# Fitting a minibinder to ribosomal protein eL14

A lone phenylalanine sits among the lysines and arginines of the binding site on the target, large ribosomal subunit protein eL14 from Methanococcus maripaludis. A 78-residue minibinder meets this surface with its second and third helices.

Target sequence: MAAIEVGRVCIKTLGREAGNTCVIVEVLDKNFVVIDGSVKRRRCNLKHVEPTDKKVDLEKAASTEEVKLALDAAGLL

Starting binder: GLRRVLELAKDLLRRLENGDSEEEIERAIDRLLDAGLEYASENGYDEWYDGLELIDSAAKDRELAIELTREFIEKISQ

Co-folded model of the target and the binder:
Amino acid sequence: MAAIEVGRVCIKTLGREAGNTCVIVEVLDKNFVVIDGSVKRRRCNLKHVEPTDKKVDLEKAASTEEVKLALDAAGLL
Amino acid sequence: GLRRVLELAKDLLRRLENGDSEEEIERAIDRLLDAGLEYASENGYDEWYDGLELIDSAAKDRELAIELTREFIEKISQ
């Protein structure tokens, strides 16, 4: 249902930031993405996030500030 | 590369064993994760992600973090 794409809202499932809301800012390949948001911007295995049905609009190369603004505007921070 | 990841993992282990502050431990974990996740994704070592994230999950549990970090070093040194 939820496509893996830039702007996809996810929940981190492992690490110090487990339970935190994040968004995919770059798709690297079938297994790996870059996430940001209520997590440190970092490469992440897709098995360590749970995609939601929510999406935010992000430009390619969105900064951390832009990501946090988009999540805040969606009521997800 | 691999040598950089190993150096960062050993640095983290030394800091854990030396009783460095929680803040210093967390920064060392961040350095290891940044380098290790990049290397693993570029080289297809999916299994490293589990070990790295488990170390990160143990950031506030020094004994567990030591054990997991030693285990990770041993694994990537094979």

All structures and outcomes here come from computation, not measurement. Each mutant carries one substitution in the template, meaning the best binder so far.

## Mutant 1

Is S to N at position 57 a favourable change for binding the target?

Prediction: No, it is slightly unfavourable, and serine stays. On helix 3, the binder's S57 rests against target G15 and hydrogen-bonds to its backbone. Asparagine may be too long for this close approach, but its placement is uncertain.

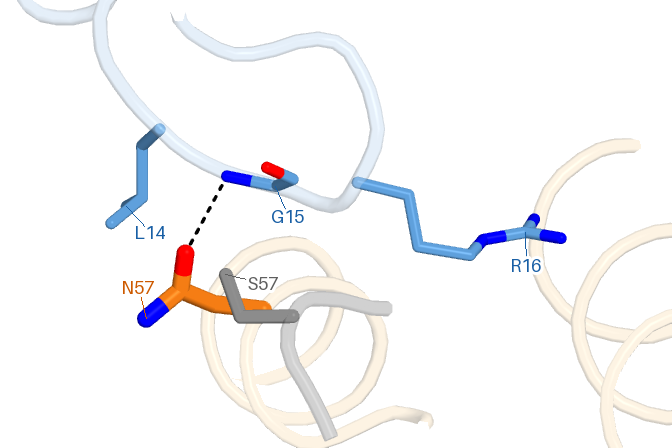
S to N at position 57, with the old side chain in gray, the new one in orange and target L14, G15 and R16 in blue. Dashes in these pictures mark polar contacts in a single prediction; the discussion ignores those that don't recur across predictions.

## Mutant 2

True or false: with E to K at position 38, the binder holds the target less tightly than the template does.

Prediction: False; binding is roughly equal, and the template stands. The helix 2 glutamate lies against target R43, so lysine brings like charges together. New links may offset that cost: binder E42 forms a salt bridge with target R43, and binder D46 hydrogen-bonds to target N31.

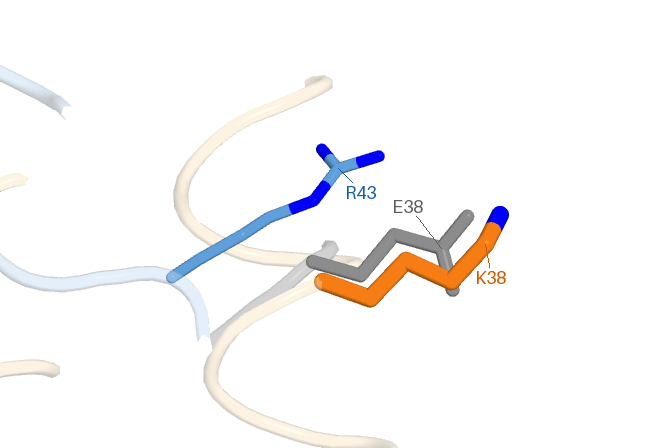
E to K at position 38, beside target R43.

## Mutant 3

Would D to W at position 46 be likely to compromise the binder's hold?

Prediction: Unlikely; the hold probably stays the same, and tryptophan is not adopted. This helix 3 aspartate touches target F32, and tryptophan reaches target N31 as well. Meanwhile, binder S57 loses its packing against target G15, perhaps cancelling any gain.

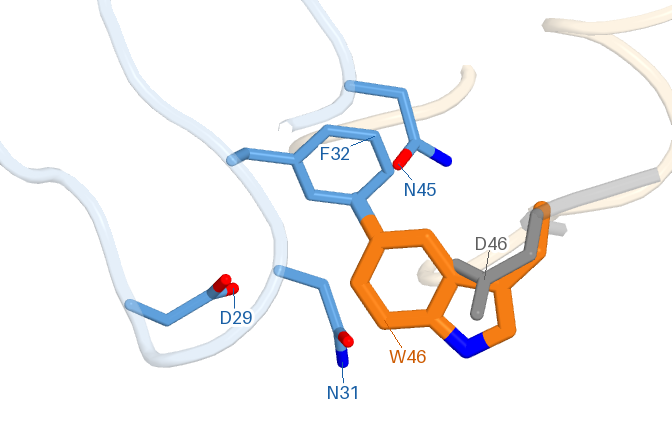
D to W at position 46, with target D29, N31, F32 and N45.

## Mutant 4

True or false: the mutant with D to F at position 30 would outperform the template.

Prediction: False, it would underperform, so aspartate remains. From helix 2, binder D30 forms salt bridges with target R16 and R42. The mutant has no reliable modelled arrangement, but the probable cost is the loss of a negative charge between these arginines.

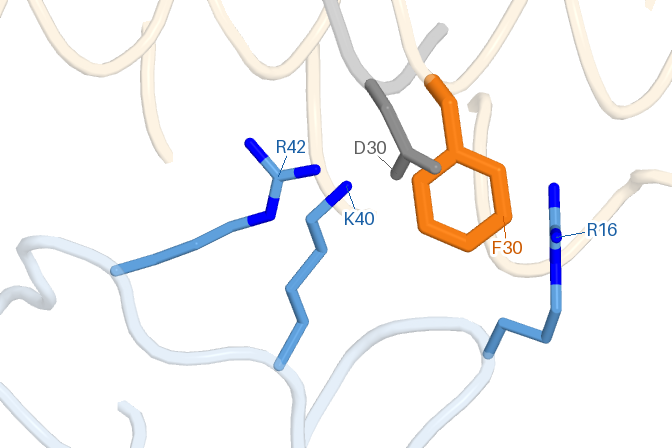
D to F at position 30, with target R16, K40 and R42.

## Mutant 5

Does L to Y at position 33 improve binding, or is it a liability?

Prediction: It is a liability, and leucine is kept. Binder L33, on helix 2, leans against target R42. A larger, more rigid tyrosine may crowd that arginine, although its own contacts cannot be assigned with confidence.

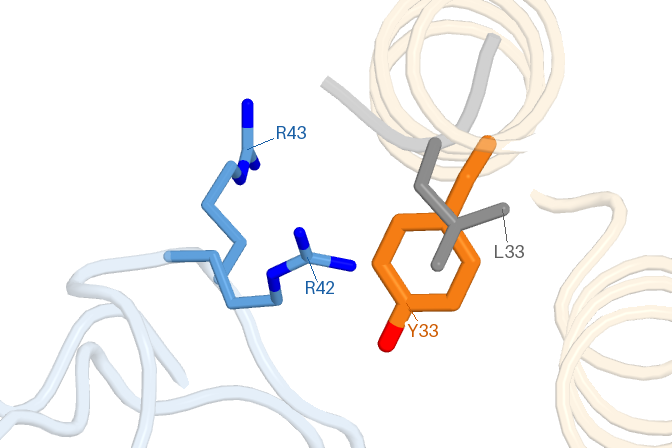
L to Y at position 33, near target R42 and R43.

## Mutant 6

Does S to T at position 57 weaken or strengthen the association?

Prediction: It does neither, leaving the template unchanged. Threonine also carries a hydroxyl and preserves the hydrogen bond to the backbone of target G15, though not the packing there. Binder Y49 loses touch with target C44, while binder E38 and E42 gain salt bridges to target R43, plausibly an even trade.

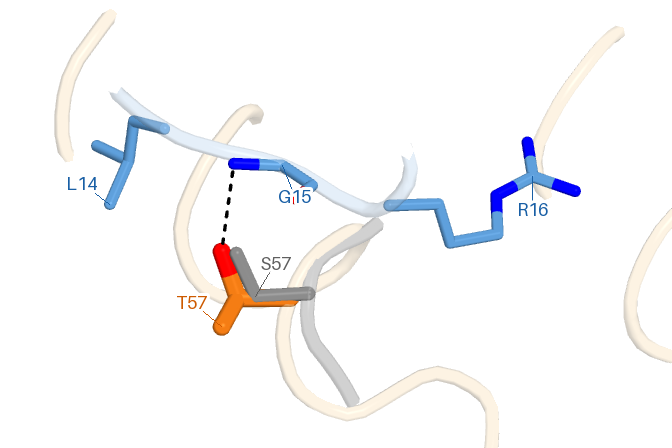
S to T at position 57, beside target L14, G15 and R16.

## Mutant 7

Could A to W at position 59 be called a favourable change?

Prediction: No, it is unfavourable and is set aside. Binder A59 lies in a loop, touching target R16. Tryptophan's broad ring system may be hard to accommodate there, but the structure is too uncertain to confirm this.

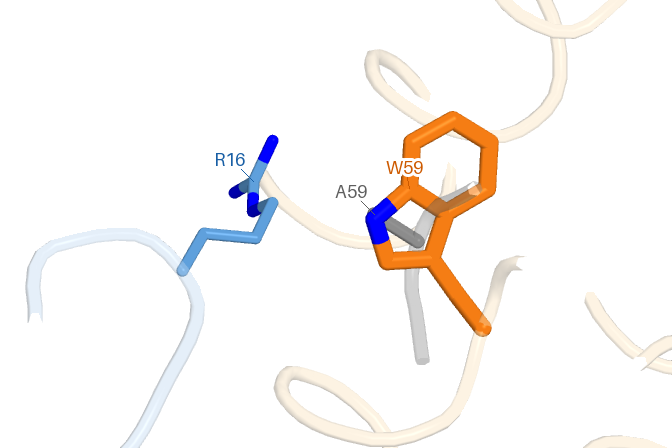
A to W at position 59, next to target R16.

## Mutant 8

True or false: A to M at position 59 gives looser binding than the template has.

Prediction: False; the two bind about equally, and alanine stays. Methionine maintains the contact with target R16, perhaps because it can bend where tryptophan cannot. Other shifts appear to balance: for example, binder D46 gains polar links to target N45 and K47, while binder S41 trades its hydrogen bond to target R43 for packing.

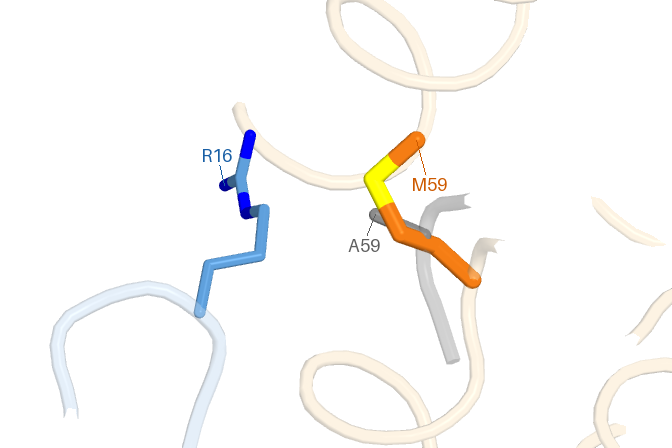
A to M at position 59, next to target R16.

## Mutant 9

Is D to W at position 30 likely to compromise the hold on the target?

Prediction: Yes, it probably is, and the template is retained. Tryptophan cannot replace the aspartate's salt bridges to target R16 and R42. Its position is unresolved, but the agreement with phenylalanine suggests that aromatic surface is a poor substitute for charge here.

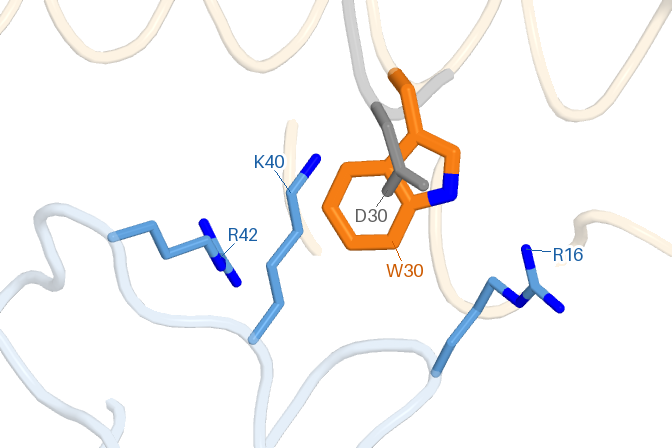
D to W at position 30, with target R16, K40 and R42.

## Mutant 10

True or false: E to D at position 53 would let the binder outperform the template.

Prediction: False, it would fall slightly short, so glutamate stays. Binder E53, on helix 3, forms a salt bridge with target K12 and lies against target L14 and H48. Aspartate keeps the charge but is one carbon shorter. Reach may therefore matter, though the mutant's geometry is in doubt.

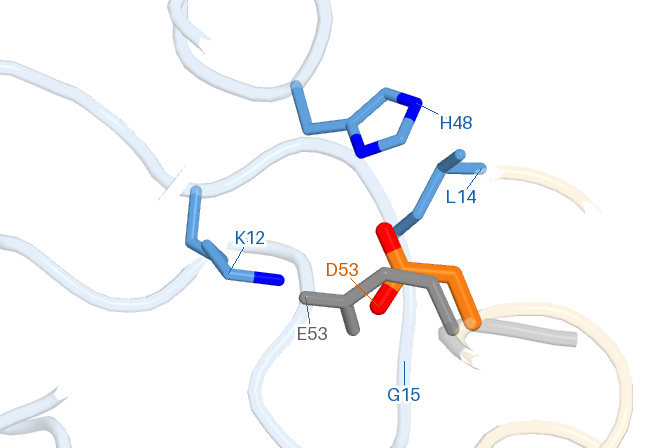
E to D at position 53, with target K12, L14 and H48.

## Mutant 11

Is L to M at position 37 an improvement or a liability for binding?

Prediction: It improves binding, and this mutant becomes the template. The helix 2 leucine touches target R42, whereas methionine spans both R42 and R43. Its flexible, unbranched chain plausibly fits along the hydrocarbon portions of these arginines. Binder D46 also gains a hydrogen bond to target N31.

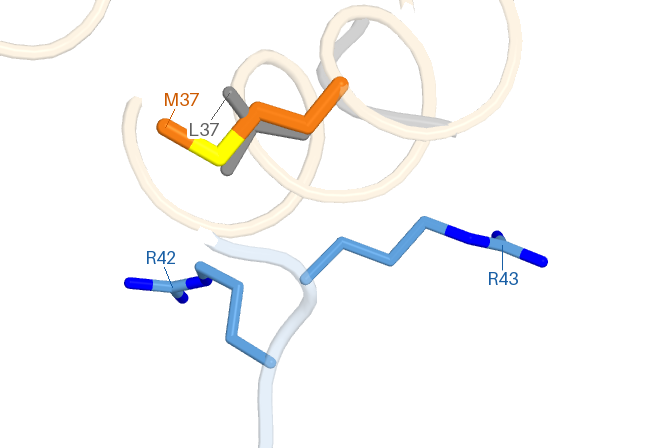
L to M at position 37, beside target R42 and R43.

## Mutant 12

Does the association grow weaker or stronger with S to V at position 57?

Prediction: It weakens, and serine is kept. Valine touches target L14 and G15 but has no hydroxyl to bond to the G15 backbone. Binder L54 also parts from target L14, amid other shifts. Since the similarly shaped threonine is tolerated in the earlier template, the missing hydrogen bond is a likely cause.

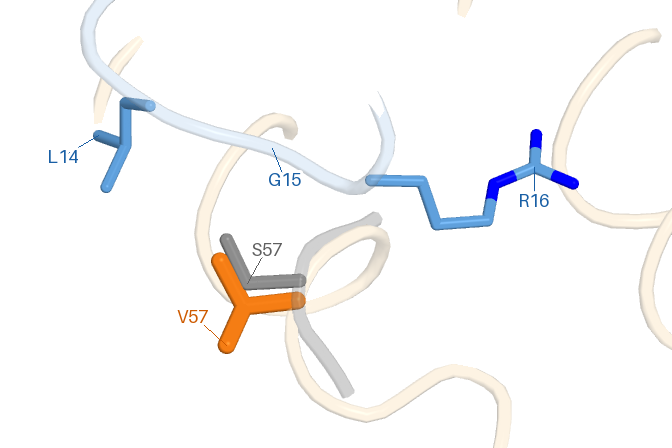
S to V at position 57, beside target L14, G15 and R16.

## Mutant 13

Is D to V at position 46 favourable for binding?

Prediction: Yes, it is favourable, and V46 joins M37 in the template. Aspartate hydrogen-bonds to target N31 and touches target F32; valine gives up that bond and nestles against both. A compact nonpolar group may suit the phenyl ring's surroundings better than a charge does. Tryptophan reaches the same residues without benefit, so shape probably counts too.

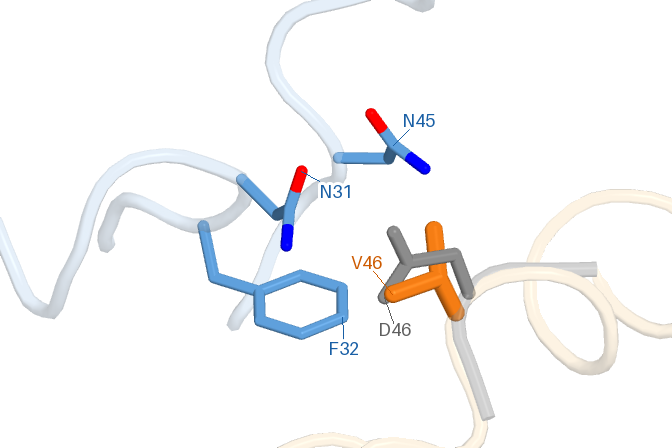
D to V at position 46, with target N31, F32 and N45.

## Mutant 14

True or false: the mutant with E to H at position 53 binds less tightly than the template.

Prediction: True, it binds far less tightly and is dropped. Histidine lacks the negative charge that pairs glutamate with target K12. That probably explains the decline, although there is no dependable structure of the mutant to inspect.

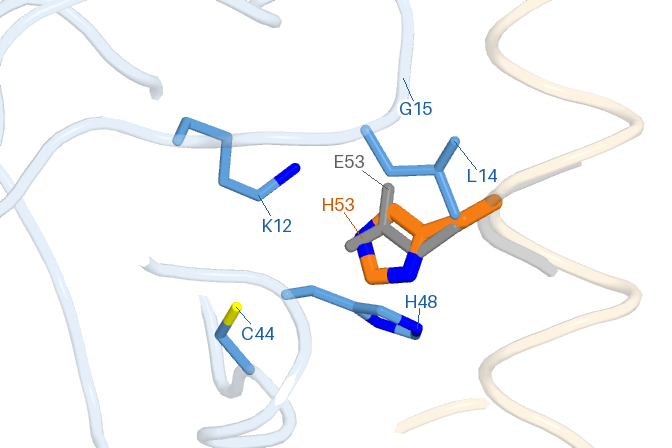
E to H at position 53, with target K12, L14 and H48.

## Mutant 15

Would E to W at position 53 be expected to compromise the binder's grip?

Prediction: Yes, severely, so glutamate remains. Tryptophan lies against target K12, L14, C44 and H48, but the salt bridge to K12 is gone. Broader contact apparently cannot make up for the charge, which fits the much milder penalty for aspartate.

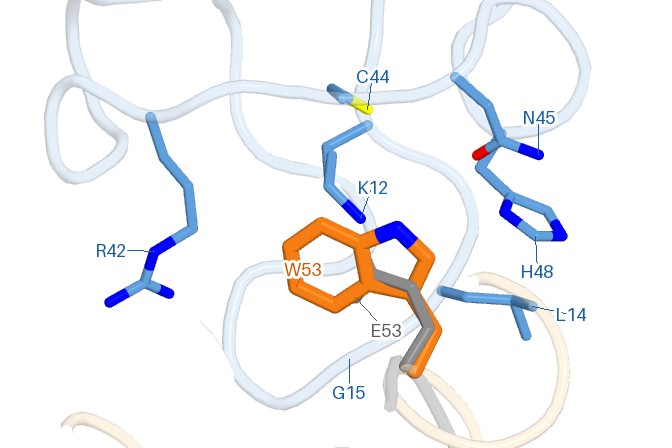
E to W at position 53, among target K12, L14, C44 and H48.

## Mutant 16

True or false: M to I at position 37 would beat the template at binding the target.

Prediction: False, it would do worse, and methionine stays. Both side chains touch target R42 and R43, so the local contacts do not explain the difference. Among several gains and losses elsewhere, binder D30 loses its salt bridge to target R42, hinting that branched isoleucine changes how helix 2 sits.

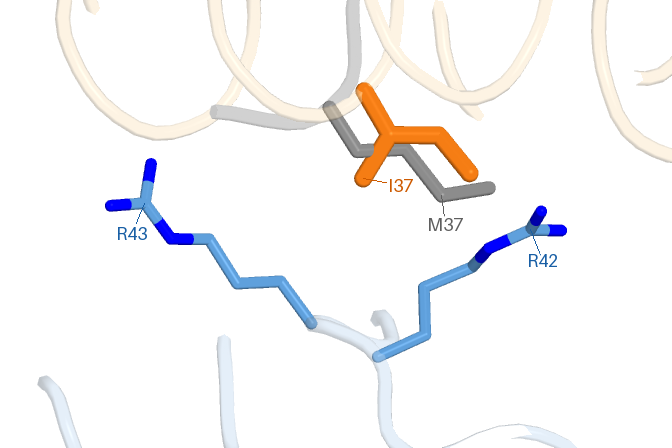
M to I at position 37, beside target R42 and R43.

## Mutant 17

Does Y to W at position 49 help binding, or is it a liability?

Prediction: It is a large liability and is not carried forward. From helix 3, tyrosine contacts target F32, R43, C44 and N45, while tryptophan retains only F32 and N45. Despite new packing nearby, salt bridges are lost from binder E26 to target R16 and from binder D30 to target R42. The larger ring may push the binder out of alignment.

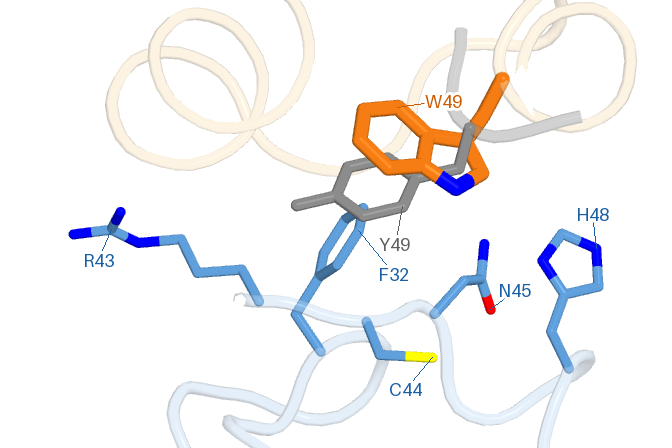
Y to W at position 49, with target F32, R43, C44 and N45.

## Mutant 18

Does Y to A at position 49 weaken or strengthen the association?

Prediction: It strengthens it greatly, and A49 enters the template. Alanine also retains only target F32 and N45. Binder E42 gains a salt bridge to target R43, and binder M37 loses contact with target R42. These changes hardly explain so large a gain, but together with the tryptophan result, the outcome suggests that bulk here hinders the fit.

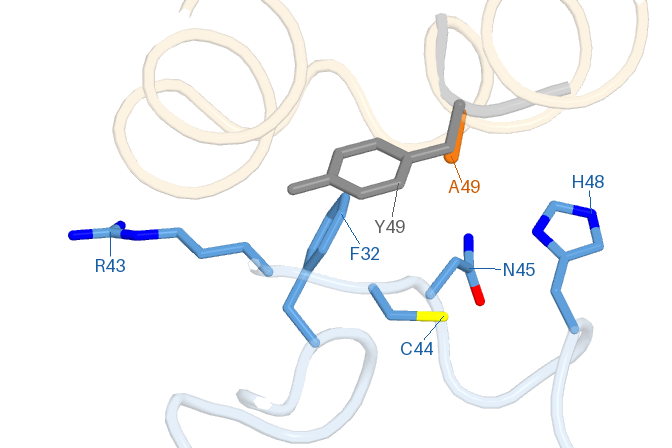
Y to A at position 49, with target F32, R43, C44 and N45.

## Mutant 19

Would M to D at position 37 be a favourable change?

Prediction: No, it is strongly unfavourable, and methionine is kept. Aspartate exchanges packing against target R43 for a salt bridge with target R42. That arginine in turn loses its salt bridges to binder D30 and D34 and its contact with binder L33. The added acid seems to compete for a partner that is already well served.

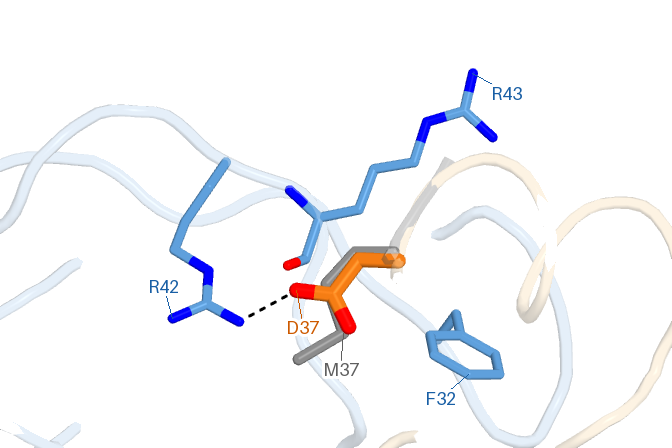
M to D at position 37, with target F32, R42 and R43.

## What this target wants from a binder

The best design combines L to M at position 37, D to V at position 46 and Y to A at position 49. It is predicted to bind far better than the starting binder, and its interface is modelled with confidence.

Final binder: GLRRVLELAKDLLRRLENGDSEEEIERAIDRLLDAGMEYASENGYVEWADGLELIDSAAKDRELAIELTREFIEKISQ

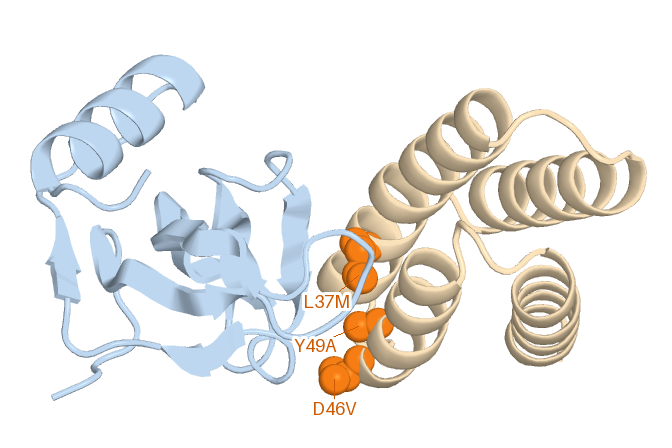
The whole final complex, with the target in pale blue, the binder in pale orange and the substituted side chains M37, V46 and A49 as orange spheres.

The predictions favour acidic side chains placed to meet the target's positive charges. Binder D30 pairs with target R16 and R42, and binder E53 with target K12, where glutamate has a slight edge over aspartate. Binder E26, D34, E42, D50 and D56 also form salt bridges, though no mutant tests them.

Between these charges, the predictions favour nonpolar side chains of modest size: leucine at position 33 against target R42, flexible methionine at 37 against target R43, valine at 46 beside target N31 and, above all, alanine at 49 against target F32 and N45. Position 57 is best served by serine or threonine bonding to the backbone of target G15, and position 59 accepts alanine or methionine.

The computed outcomes argue against aromatic side chains at binder positions 30, 33, 49, 53 and 59, against removing the hydroxyl at 57, and against isoleucine or an extra acid at 37.